The binder covers a patch of loops and short helices on a ferredoxin from Eubacteriales. Proline, valine and cysteine form the nonpolar middle of this surface, and charged and polar side chains surround it.

The target sequence: MKRLKFAKSKCIGCQLCAQACSAMHEGEYAPSKARIGIETYYDKGGELKYKDSFCILCGICKKQCPVDAISLEEHIIVDHDKCIGCGVCQRACPKKVIRIRDEKSYICDTCDGDPACVKICPQNALTFE

The starting binder, an antibody Fv: VH: EVQLLESGGGLVQPGGSLRLSCAASGFNFDDYIMAWVRQAPGKGLEWVSRIDGYTGAIHYADSVKGRFTISRDNSKNTLYLQMNSLRAEDTAVYYCAGASFYYNPYTGHRSLLGSPHWGQGTLVTVSS VL: DIQMTQSPSSLSASVGDRVTITCRASQSVHEILAWYQQKPGKAPKLLIYKASNLYTGVPSRFSGSGSGTEFSLTISGLQPDDFATYYCQQLKSRSWTFGQGTKVEIK

Here is the predicted structure of the unmutated complex.
């Protein structure tokens, strides 16, 4: 099973991955609507630090879904007909990558095996393997 | 011990307003989807409105949209229903109810319960 | 809104009888359905959640079944405490609509 992997030593903090993700799924460049994320900040010594939010395919969201709307195959699949938008999966996600909008859960789907975030990264900090 | 206690019911003229309150205790109020359900004399249960715990999403029955406003104050563990432009058909006992997610510790799975917790109800009478 | 239709609207039965109440949804609610018991002057009590799961403390003579649009509540070996009105409720849609109720009376 292939998943996104992040090499923080290669990342320059450009946010292109989040913008590509939101453009692919939502049709707009809105990082808050991306299903992945990188937060960057400088510590007190001036060193660049990262907090990455990428799905690790742990399946906790599937296990915790109270209406059985989430399955895990090649990637996480949300049945939007069953989903009631309750937010349990978002609260349970250890990577904090799940978005709730318009009463539905949105989770990284790897762009159906062809992730735009991997393709756009200028530093090859993201891989799909 | 879970308790839900409604208050604020009474007699009001058509076109009037009332504000119902529901004081909650004995559970983590913030996690619950809170709802108002009413029952006209001699009639069945009618869902009125809900406000979700985690997302804060709000929904109303068509019969009350634009007239009723649900809200919650998690710091006070209190659910509210502001009822405006009241009509005779709004006459009912109003119940506060809470829905939550059952957690099975042996499987680690959750299930949506209906409403395991209800208040005693508060009567609203809309009459000239 | 999803409409919930219960049948029958009332029934008469004796202690020890097996009774079945049905609930039909106007469109699929999957398994996102609950059953309640209500006695006059009292708040409803949850019996069944997720169509078939018995809520804590509910006697095992109660059982639920169904999915999609067709559901049933069965009481096996009816007891005096079971004479009440029963409601189904769907929790799948934005509106959490109830059925109209089924009154179970002593014969």
């Amino acid at each position: 099973m292939k998943r996104l992997k992040f090499a923080k030593s290669k990342c320059i903090g450009c946010q292109l991955c989040a913008q590509a993700c939101s453009a692919m799924h939502e049709g707009e460049y809105a990082p808050s609507k991306a299903r992945i994320g990188i937060e960057t900040y400088y510590d007190k010594g001036g060193e660049l630090k990262y907090k990455d939010s990428f799905c690790i395919l742990c399946g906790i969201c599937k296990k915790q879904c109270p209406v059985d709307a989430i399955s895990l195959e090649e990637h996480i699949i949300v049945d939007h007909d069953k989903c009631i938008g309750c937010g349990v999966c978002q609260r349970a996600c250890p990577k904090k990558v799940i978005r709730i909008r318009d009463e539905k859960s949105y989770i990284c789907d790897t762009c159906d095996g062809d992730p735009a975030c991997v393709k756009i990264c200028p530093q090859n900090a993201l891989t799909f393997e | 011990e879970v308790q839900l206690l409604e208050s604020g019911g009474g007699l009001v003229q058509p076109g009037g307003s009332l504000r119902l309150s529901c004081a909650a205790s004995g559970f983590n109020f913030d996690d619950y989807i809170m709802a108002w359900v009413r029952q006209a004399p001699g009639k069945g249960l009618e869902w009125v409105s809900r406000i979700d715990g985690y997302t804060g999403a709000i929904h109303y029955a068509d019969s009350v949209k634009g007239r009723f406003t649900i809200s919650r104050d998690n710091s006070k563990n209190t659910l509210y229903l502001q009822m405006n432009s009241l009509r005779a058909e709004d006459t009912a006992v109003y119940y506060c109810a809470g829905a939550s997610f059952y957690y099975n510790p042996y499987t680690g799975h959750r299930s949506l319960l209906g409403s395991p917790h209800w208040g005693q109800g508060t009567l609203v009478t809309v009459s000239s | 809104d999803i409409q919930m239709t219960q049948s029958p609207s009332s029934l008469s039965a004796s202690v020890g009888d097996r009774v079945t109440i049905t609930c039909r949804a106007s469109q699929s609610v999957h398994e996102i359905l609950a059953w309640y018991q209500q006695k006059p002057g009292k708040a409803p009590k949850l019996l069944i959640y997720k169509a078939s799961n018995l809520y804590t403390g509910v006697p095992s003579r109660f059982s639920g079944s169904g999915s999609g649009t067709e559901f049933s509540l069965t009481i096996s070996g009816l007891q005096p405490d079971d004479f009440a009105t029963y409601y189904c409720q769907q929790l799948k849609s934005r509106s959490w609509t109830f059925g109209q109720g089924t009154k179970v009376e002593i014969k």

Every structure and every effect on binding described here is computed, and none is measured. Residues are numbered sequentially along each chain, without an antibody numbering scheme.

In the starting model, heavy-chain CDR-H3 lies across the target's Lys63 to Val67 and reaches Cys86 and Val88. Heavy-chain Asp31 pairs with the target's Arg91, while the light chain meets Val67, Asp68, Asp81 and Lys82. Each mutant is compared with its parent, the best design up to that point.

Against the parent, the mutant with heavy-chain Y54W and F101V and light-chain H30S and R94T likely loses on binding, by a wide margin. Heavy-chain Phe101 rests on the target's Pro66, Cys86 and Val88, and heavy-chain Tyr54 on Gly87, Val88 and Arg91. Valine may leave the first site underfilled and tryptophan may crowd the second, while serine may fall short of the hydrogen bond from light-chain His30 to the target's Asp81. The mutant cannot be placed reliably, so these are inferences from the parent.

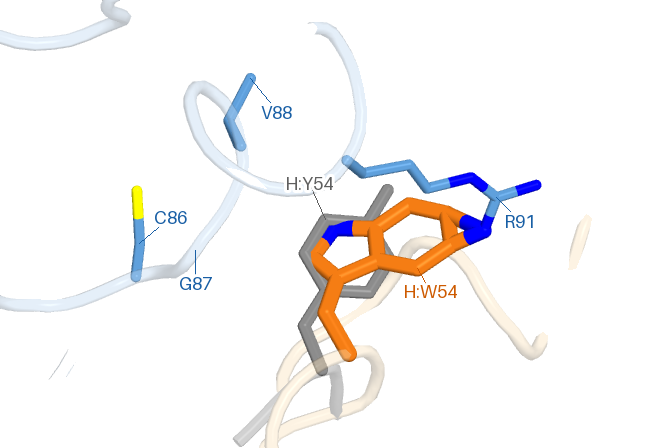
Heavy-chain Y54W, with the old side chain in gray, the new one in orange and the target's Cys86, Gly87, Val88 and Arg91 in blue. Only one of the repeated predictions is pictured each time, with dashes for its possible hydrogen bonds; the text counts only contacts that most of the models share.

Next come heavy-chain T107Q, H109Q and R110Q with light-chain R94N, and the predicted call is sharply reduced binding. In the parent, heavy-chain His109 lies against the target's Lys63 and hydrogen-bonds to its backbone, and heavy-chain Arg110 bonds to Gln64 while leaning on Pro66. Replacing both may loosen this stretch of CDR-H3, though no dependable model shows what the glutamines do.

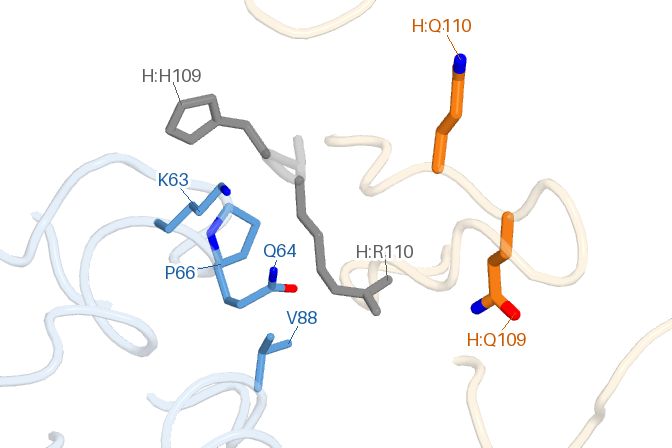
Heavy-chain R110Q and H109Q, overlaid on the parent's pose beside the target's Lys63, Gln64 and Pro66.

With heavy-chain Y54I, G108T, H109Y and S111G introduced, predicted affinity falls steeply. Heavy-chain Gly108 hydrogen-bonds through its backbone to the target's Gln64. A branched residue there and a new glycine nearby could change the loop's preferred shape, and isoleucine removes the ring that lies on the target's Gly87 and Arg91. The new contacts are uncertain, and no substitution can be singled out.

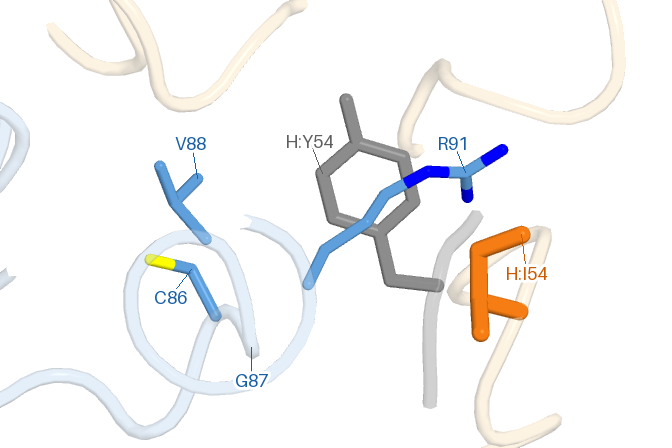
Heavy-chain Y54I, superposed on the parent's pose near the target's Gly87, Val88 and Arg91.

If heavy-chain F101V and light-chain H30W and K92Q go ahead, the parent is expected to remain much the better binder. Light-chain His30 and Lys92 both hold the target's Asp81, the lysine through a salt bridge that neutral glutamine cannot make. The mutant has no trustworthy pose, but weakening this edge while shrinking the central aromatic residue is a plausible cause.

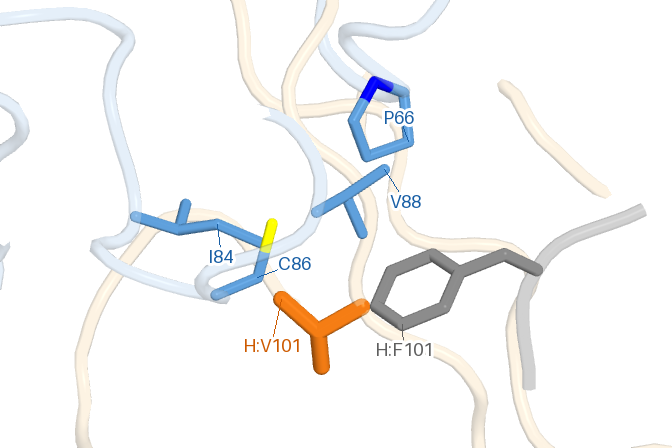
Heavy-chain F101V, set on the parent's pose among the target's Pro66, Ile84, Cys86 and Val88.

For heavy-chain G108D and H109F with light-chain I32M, the computed verdict is a severely impaired binder. Phenylalanine keeps a ring at heavy-chain 109 but lacks the nitrogens that let histidine bond to the target's Lys63 backbone. Aspartate may restrict the neighbouring turn, and methionine may fit the target's Val67 less well than light-chain Ile32 does. The mutant's placement is too doubtful to separate these possibilities.

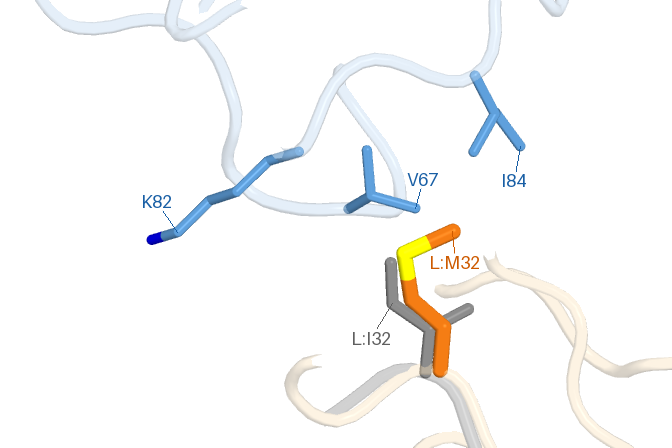
Light-chain I32M beside the target's Val67, Lys82 and Ile84.

If heavy-chain H59N, Y103F and R110M are tested with light-chain K50S, the mutant should come out far behind the parent. Heavy-chain His59 and Arg110 hydrogen-bond to the target's Glu103 and Gln64 respectively, and light-chain Lys50 forms a salt bridge with Asp68. No convincing complex emerges, perhaps because shorter or uncharged replacements weaken polar anchors around the rim all at once.

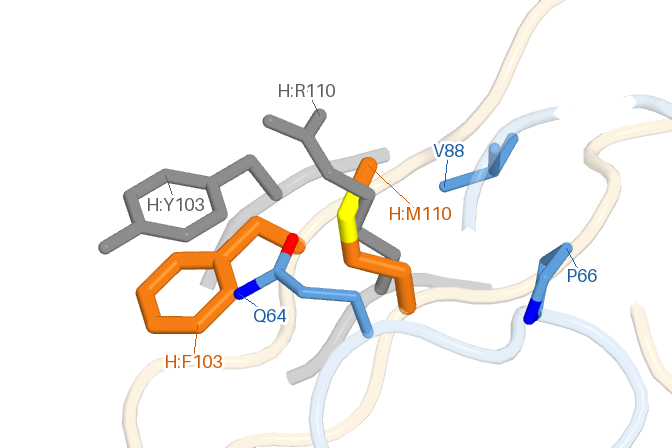
Heavy-chain R110M and Y103F, overlaid on the parent's pose with the target's Gln64, Pro66 and Val88.

Against the parent, the combination of heavy-chain D52N, F101Y and R110Q likely wins on binding. Heavy-chain Asp52 sits near the like-charged Glu103 of the target, whereas asparagine removes that charge and hydrogen-bonds to the Cys86 backbone. Heavy-chain Arg50 also gains a salt bridge with Glu103. Heavy-chain Tyr101 still covers the target's Pro66 and Val88, and heavy-chain Gln110 gives up Pro66 but adds bonds to the backbone of Lys63 and Gln64. Nearby, heavy-chain Ile33 settles on Cys86 and heavy-chain Tyr54 trades Val88 for Gln90. Relief of repulsion is an attractive explanation, although the substitutions are not tested separately. This mutant becomes the parent.

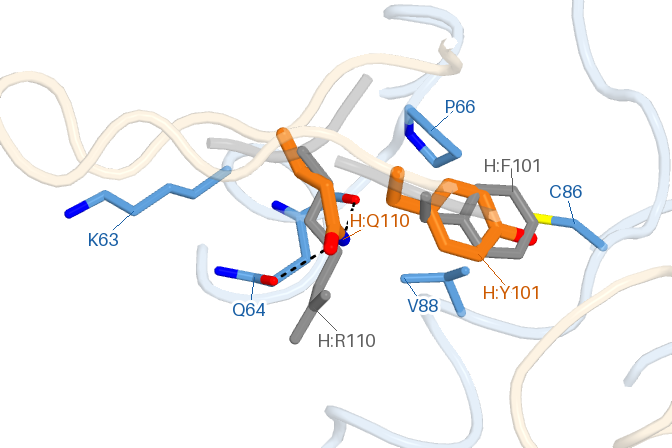
Heavy-chain R110Q and F101Y with the target's Lys63, Gln64, Pro66, Cys86 and Val88.

On heavy-chain I33Y, N52S and Y54H, the predicted call is reduced binding. Tyrosine maintains the contact of heavy-chain Ile33 with the target's Cys86, but serine only grazes that residue and loses the asparagine's hydrogen bond. Histidine keeps the target's Gly87 and Arg91 and lets go of Gln90. These losses seem to outweigh new packing between light-chain Arg94 and the target's Glu103.

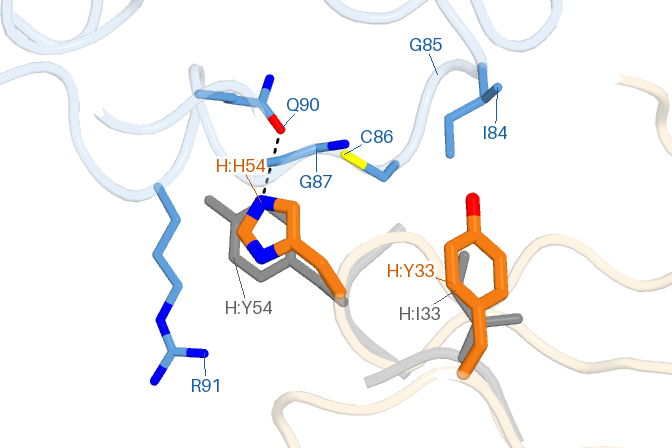
Heavy-chain Y54H and I33Y near the target's Cys86, Gly87, Gln90 and Arg91.

With heavy-chain Y54D and H59Q and light-chain H30R and K50Y introduced, modelled affinity drops heavily. Aspartate cannot supply the broad face that heavy-chain Tyr54 presents to the target's Gly87, Gln90 and Arg91, and tyrosine cannot replace the charge of light-chain Lys50 opposite Asp68. The histidines' hydrogen bonds to the target's Glu103 and Asp81 are also at risk, though the mutant's own contacts remain unresolved.

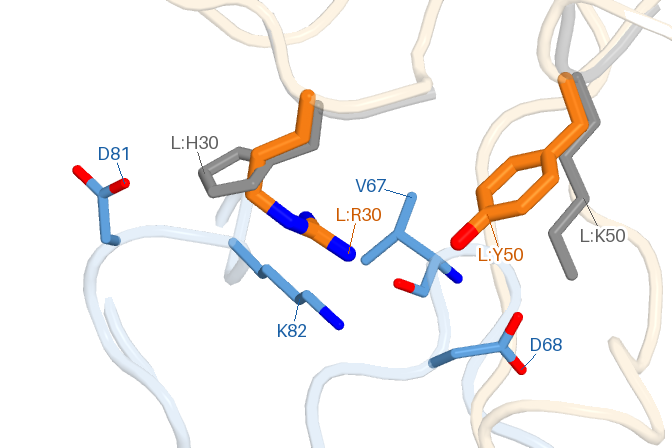
Light-chain H30R and K50Y, superposed on the parent's pose by the target's Val67, Asp68, Asp81 and Lys82.

If heavy-chain A57L, G108R and S111T go ahead, the parent is predicted to stay the better binder. Leucine touches the target's Glu103 as alanine does, arginine only brushes Lys63 and Gln64, and threonine remains at the fringe of Pro66. The contacts hardly change and do not explain the loss.

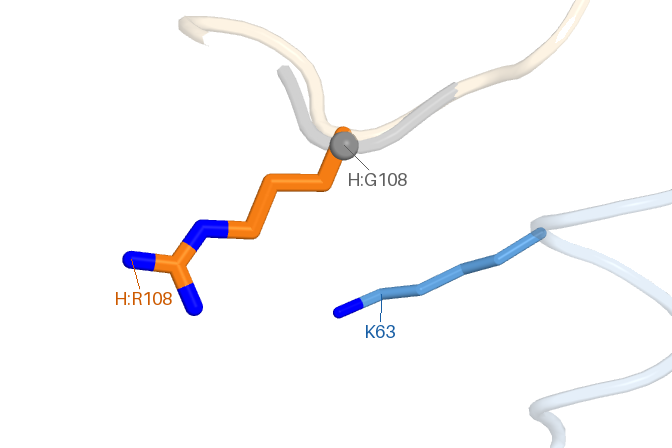
Heavy-chain G108R beside the target's Lys63.

For heavy-chain Q110R and L112F with light-chain R94K and S95V, the computed verdict is an improved binder. Heavy-chain Phe112 keeps the leucine's backbone hydrogen bond to the target's Pro66 and its packing against Pro66 and Val67, and extends to Ile84. The restored heavy-chain Arg110 exchanges the glutamine's bonds to the target backbone for renewed contact with Pro66. Light-chain Lys94 rests on the target's Glu103 without the arginine's salt bridge, and light-chain Val95 makes no lasting contact. Heavy-chain Asp30 gains a backbone bond to the target's Arg91, while heavy-chain Ile33 and Ala57 lose their packing. Fuller coverage of the nonpolar middle may contribute, but the gain belongs to the whole set, which is carried forward as the new parent.

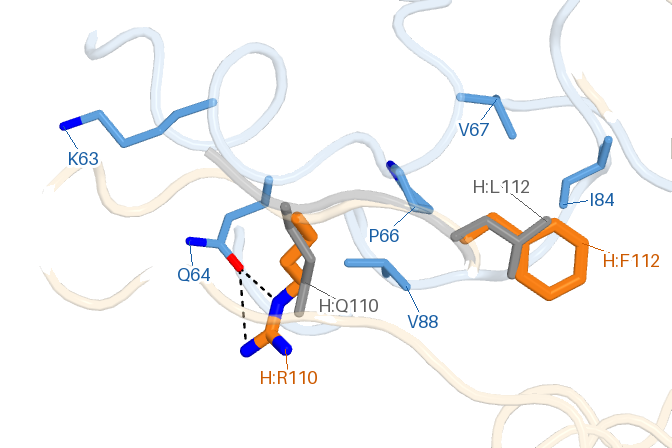
Heavy-chain Q110R and L112F with the target's Gln64, Pro66, Val67 and Ile84.

If heavy-chain A57P, T107K and G108Q are tested, the mutant should finish a long way behind the parent. Proline may distort CDR-H2, lysine brings a like charge toward the target's Lys63, and glutamine may disturb the backbone bond from heavy-chain Gly108 to Gln64. Without a reliable model of the complex, each remains a conjecture.

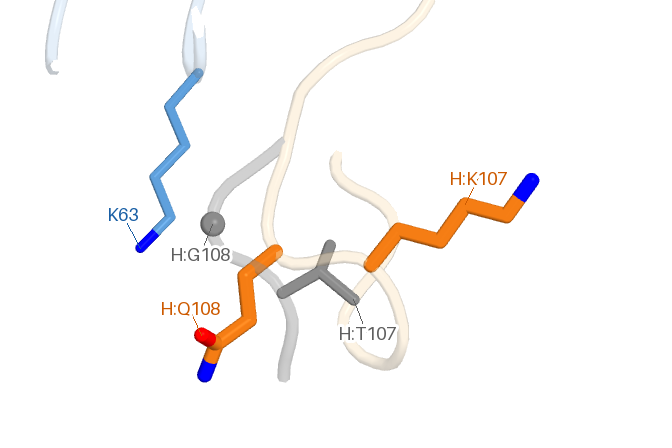
Heavy-chain G108Q and T107K near the target's Lys63.

Against the parent, the mutant with heavy-chain T55A, G108V and F112V likely loses on binding, and badly. Valine is probably too short to span the target's Pro66, Val67 and Ile84 as heavy-chain Phe112 does, and branching may strain the loop at both CDR-H3 positions. Heavy-chain Thr55 only skims the target. Where the mutant would sit is unclear.

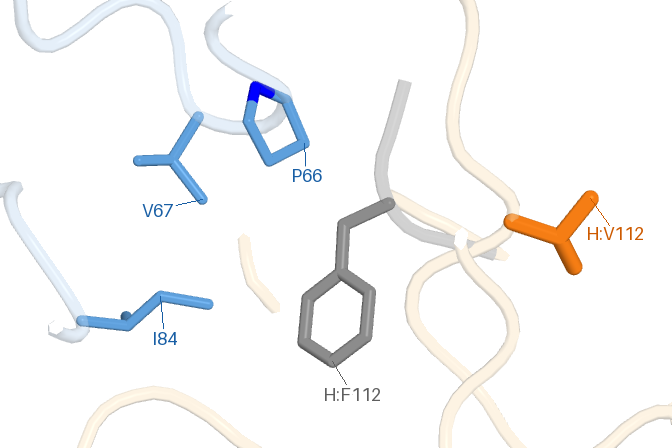
Heavy-chain F112V with the target's Pro66, Val67 and Ile84.

Turning to heavy-chain N52D, Y54F and H109Q, the predicted call is greatly reduced binding. Aspartate returns a negative charge near the target's Glu103 and removes the amide that bonds to Cys86. The mutant also loses the hydroxyl of heavy-chain Tyr54 and the histidine ring against the target's Lys63. Renewed repulsion would fit the result, but the accompanying changes and an uncertain pose leave the cause open.

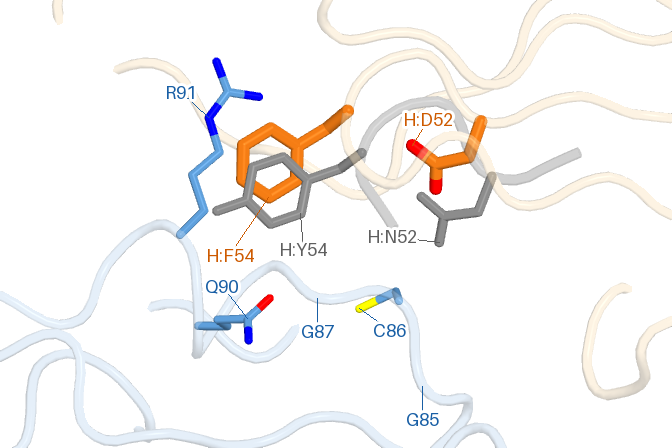
Heavy-chain Y54F and N52D beside the target's Cys86, Gly87, Gln90 and Arg91.

With heavy-chain N52I, H109E and S111I and light-chain K92I introduced, expected affinity falls markedly. Isoleucine can reproduce neither the hydrogen bond from heavy-chain Asn52 to the target's Cys86 nor the salt bridge from light-chain Lys92 to Asp81. Glutamate might attract the target's Lys63, but any such benefit appears insufficient, and no credible binding geometry is found.

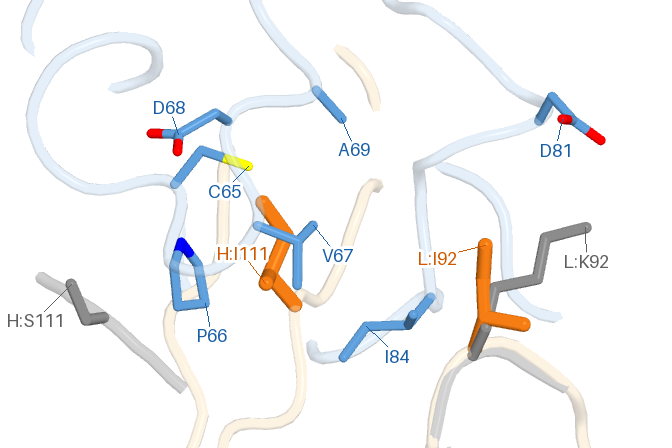
Light-chain K92I and heavy-chain S111I, set on the parent's pose near the target's Pro66, Val67, Asp81 and Ile84.

If heavy-chain N28T, Y106E and F112L go ahead, the parent is predicted to be roughly matched as a binder. Heavy-chain positions 28 and 106 have no persistent contact before or after. Leucine loses the target's Ile84 but retains Val67 and Pro66, including the backbone bond. This suggests that reaching Ile84 matters little, unless the other substitutions compensate. The parent is kept.

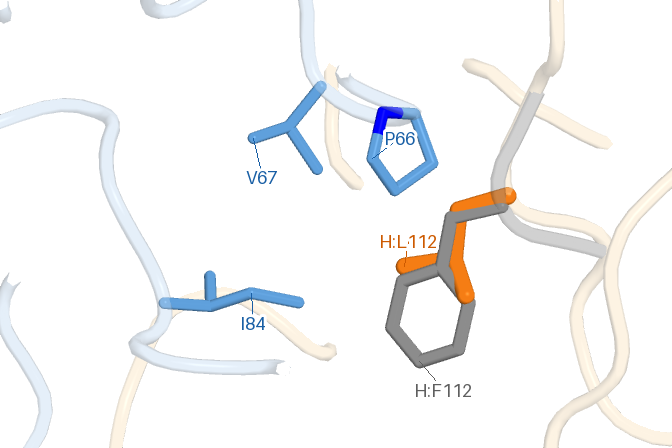
Heavy-chain F112L with the target's Pro66, Val67 and Ile84.

The best design overall carries heavy-chain D52N, F101Y and L112F and light-chain R94K and S95V. It is predicted to bind far better than the starting Fv, with moderate confidence in the modelled interface.

Its sequence: VH: EVQLLESGGGLVQPGGSLRLSCAASGFNFDDYIMAWVRQAPGKGLEWVSRINGYTGAIHYADSVKGRFTISRDNSKNTLYLQMNSLRAEDTAVYYCAGASYYYNPYTGHRSFLGSPHWGQGTLVTVSS VL: DIQMTQSPSSLSASVGDRVTITCRASQSVHEILAWYQQKPGKAPKLLIYKASNLYTGVPSRFSGSGSGTEFSLTISGLQPDDFATYYCQQLKSKVWTFGQGTKVEIK

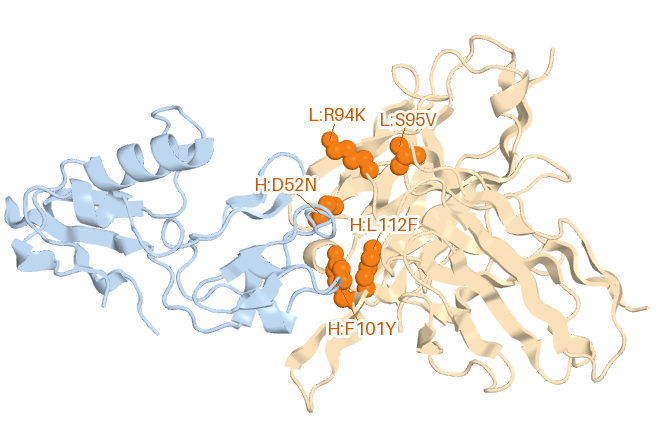
The final complex, with the target in pale blue, the binder in pale orange and side chains that differ from the start as orange spheres.

The predictions favor a binder that covers the target's Pro66, Val67, Cys86 and Val88 with large side chains: an aromatic ring at heavy-chain 101 and phenylalanine or leucine at heavy-chain 112. Beside these, they favor heavy-chain Tyr54 over the target's Gly87 and Arg91, and a neutral amide at heavy-chain 52 that bonds to Cys86 without repelling Glu103. Along the target's Lys63 and Gln64, the preferred loop keeps heavy-chain Gly108 and His109, followed by arginine or glutamine.

At the rim, the favored designs match charges, with light-chain Lys50 and Lys92 opposite the target's Asp68 and Asp81, and heavy-chain Arg50 and Asp31 opposite Glu103 and Arg91. Because every mutant combines substitutions, the cautions are provisional: avoid valine at heavy-chain 101 or 112, an acid at heavy-chain 52, replacements for heavy-chain Tyr54, Gly108 or His109, and loss of the light-chain lysines that face the target's aspartates.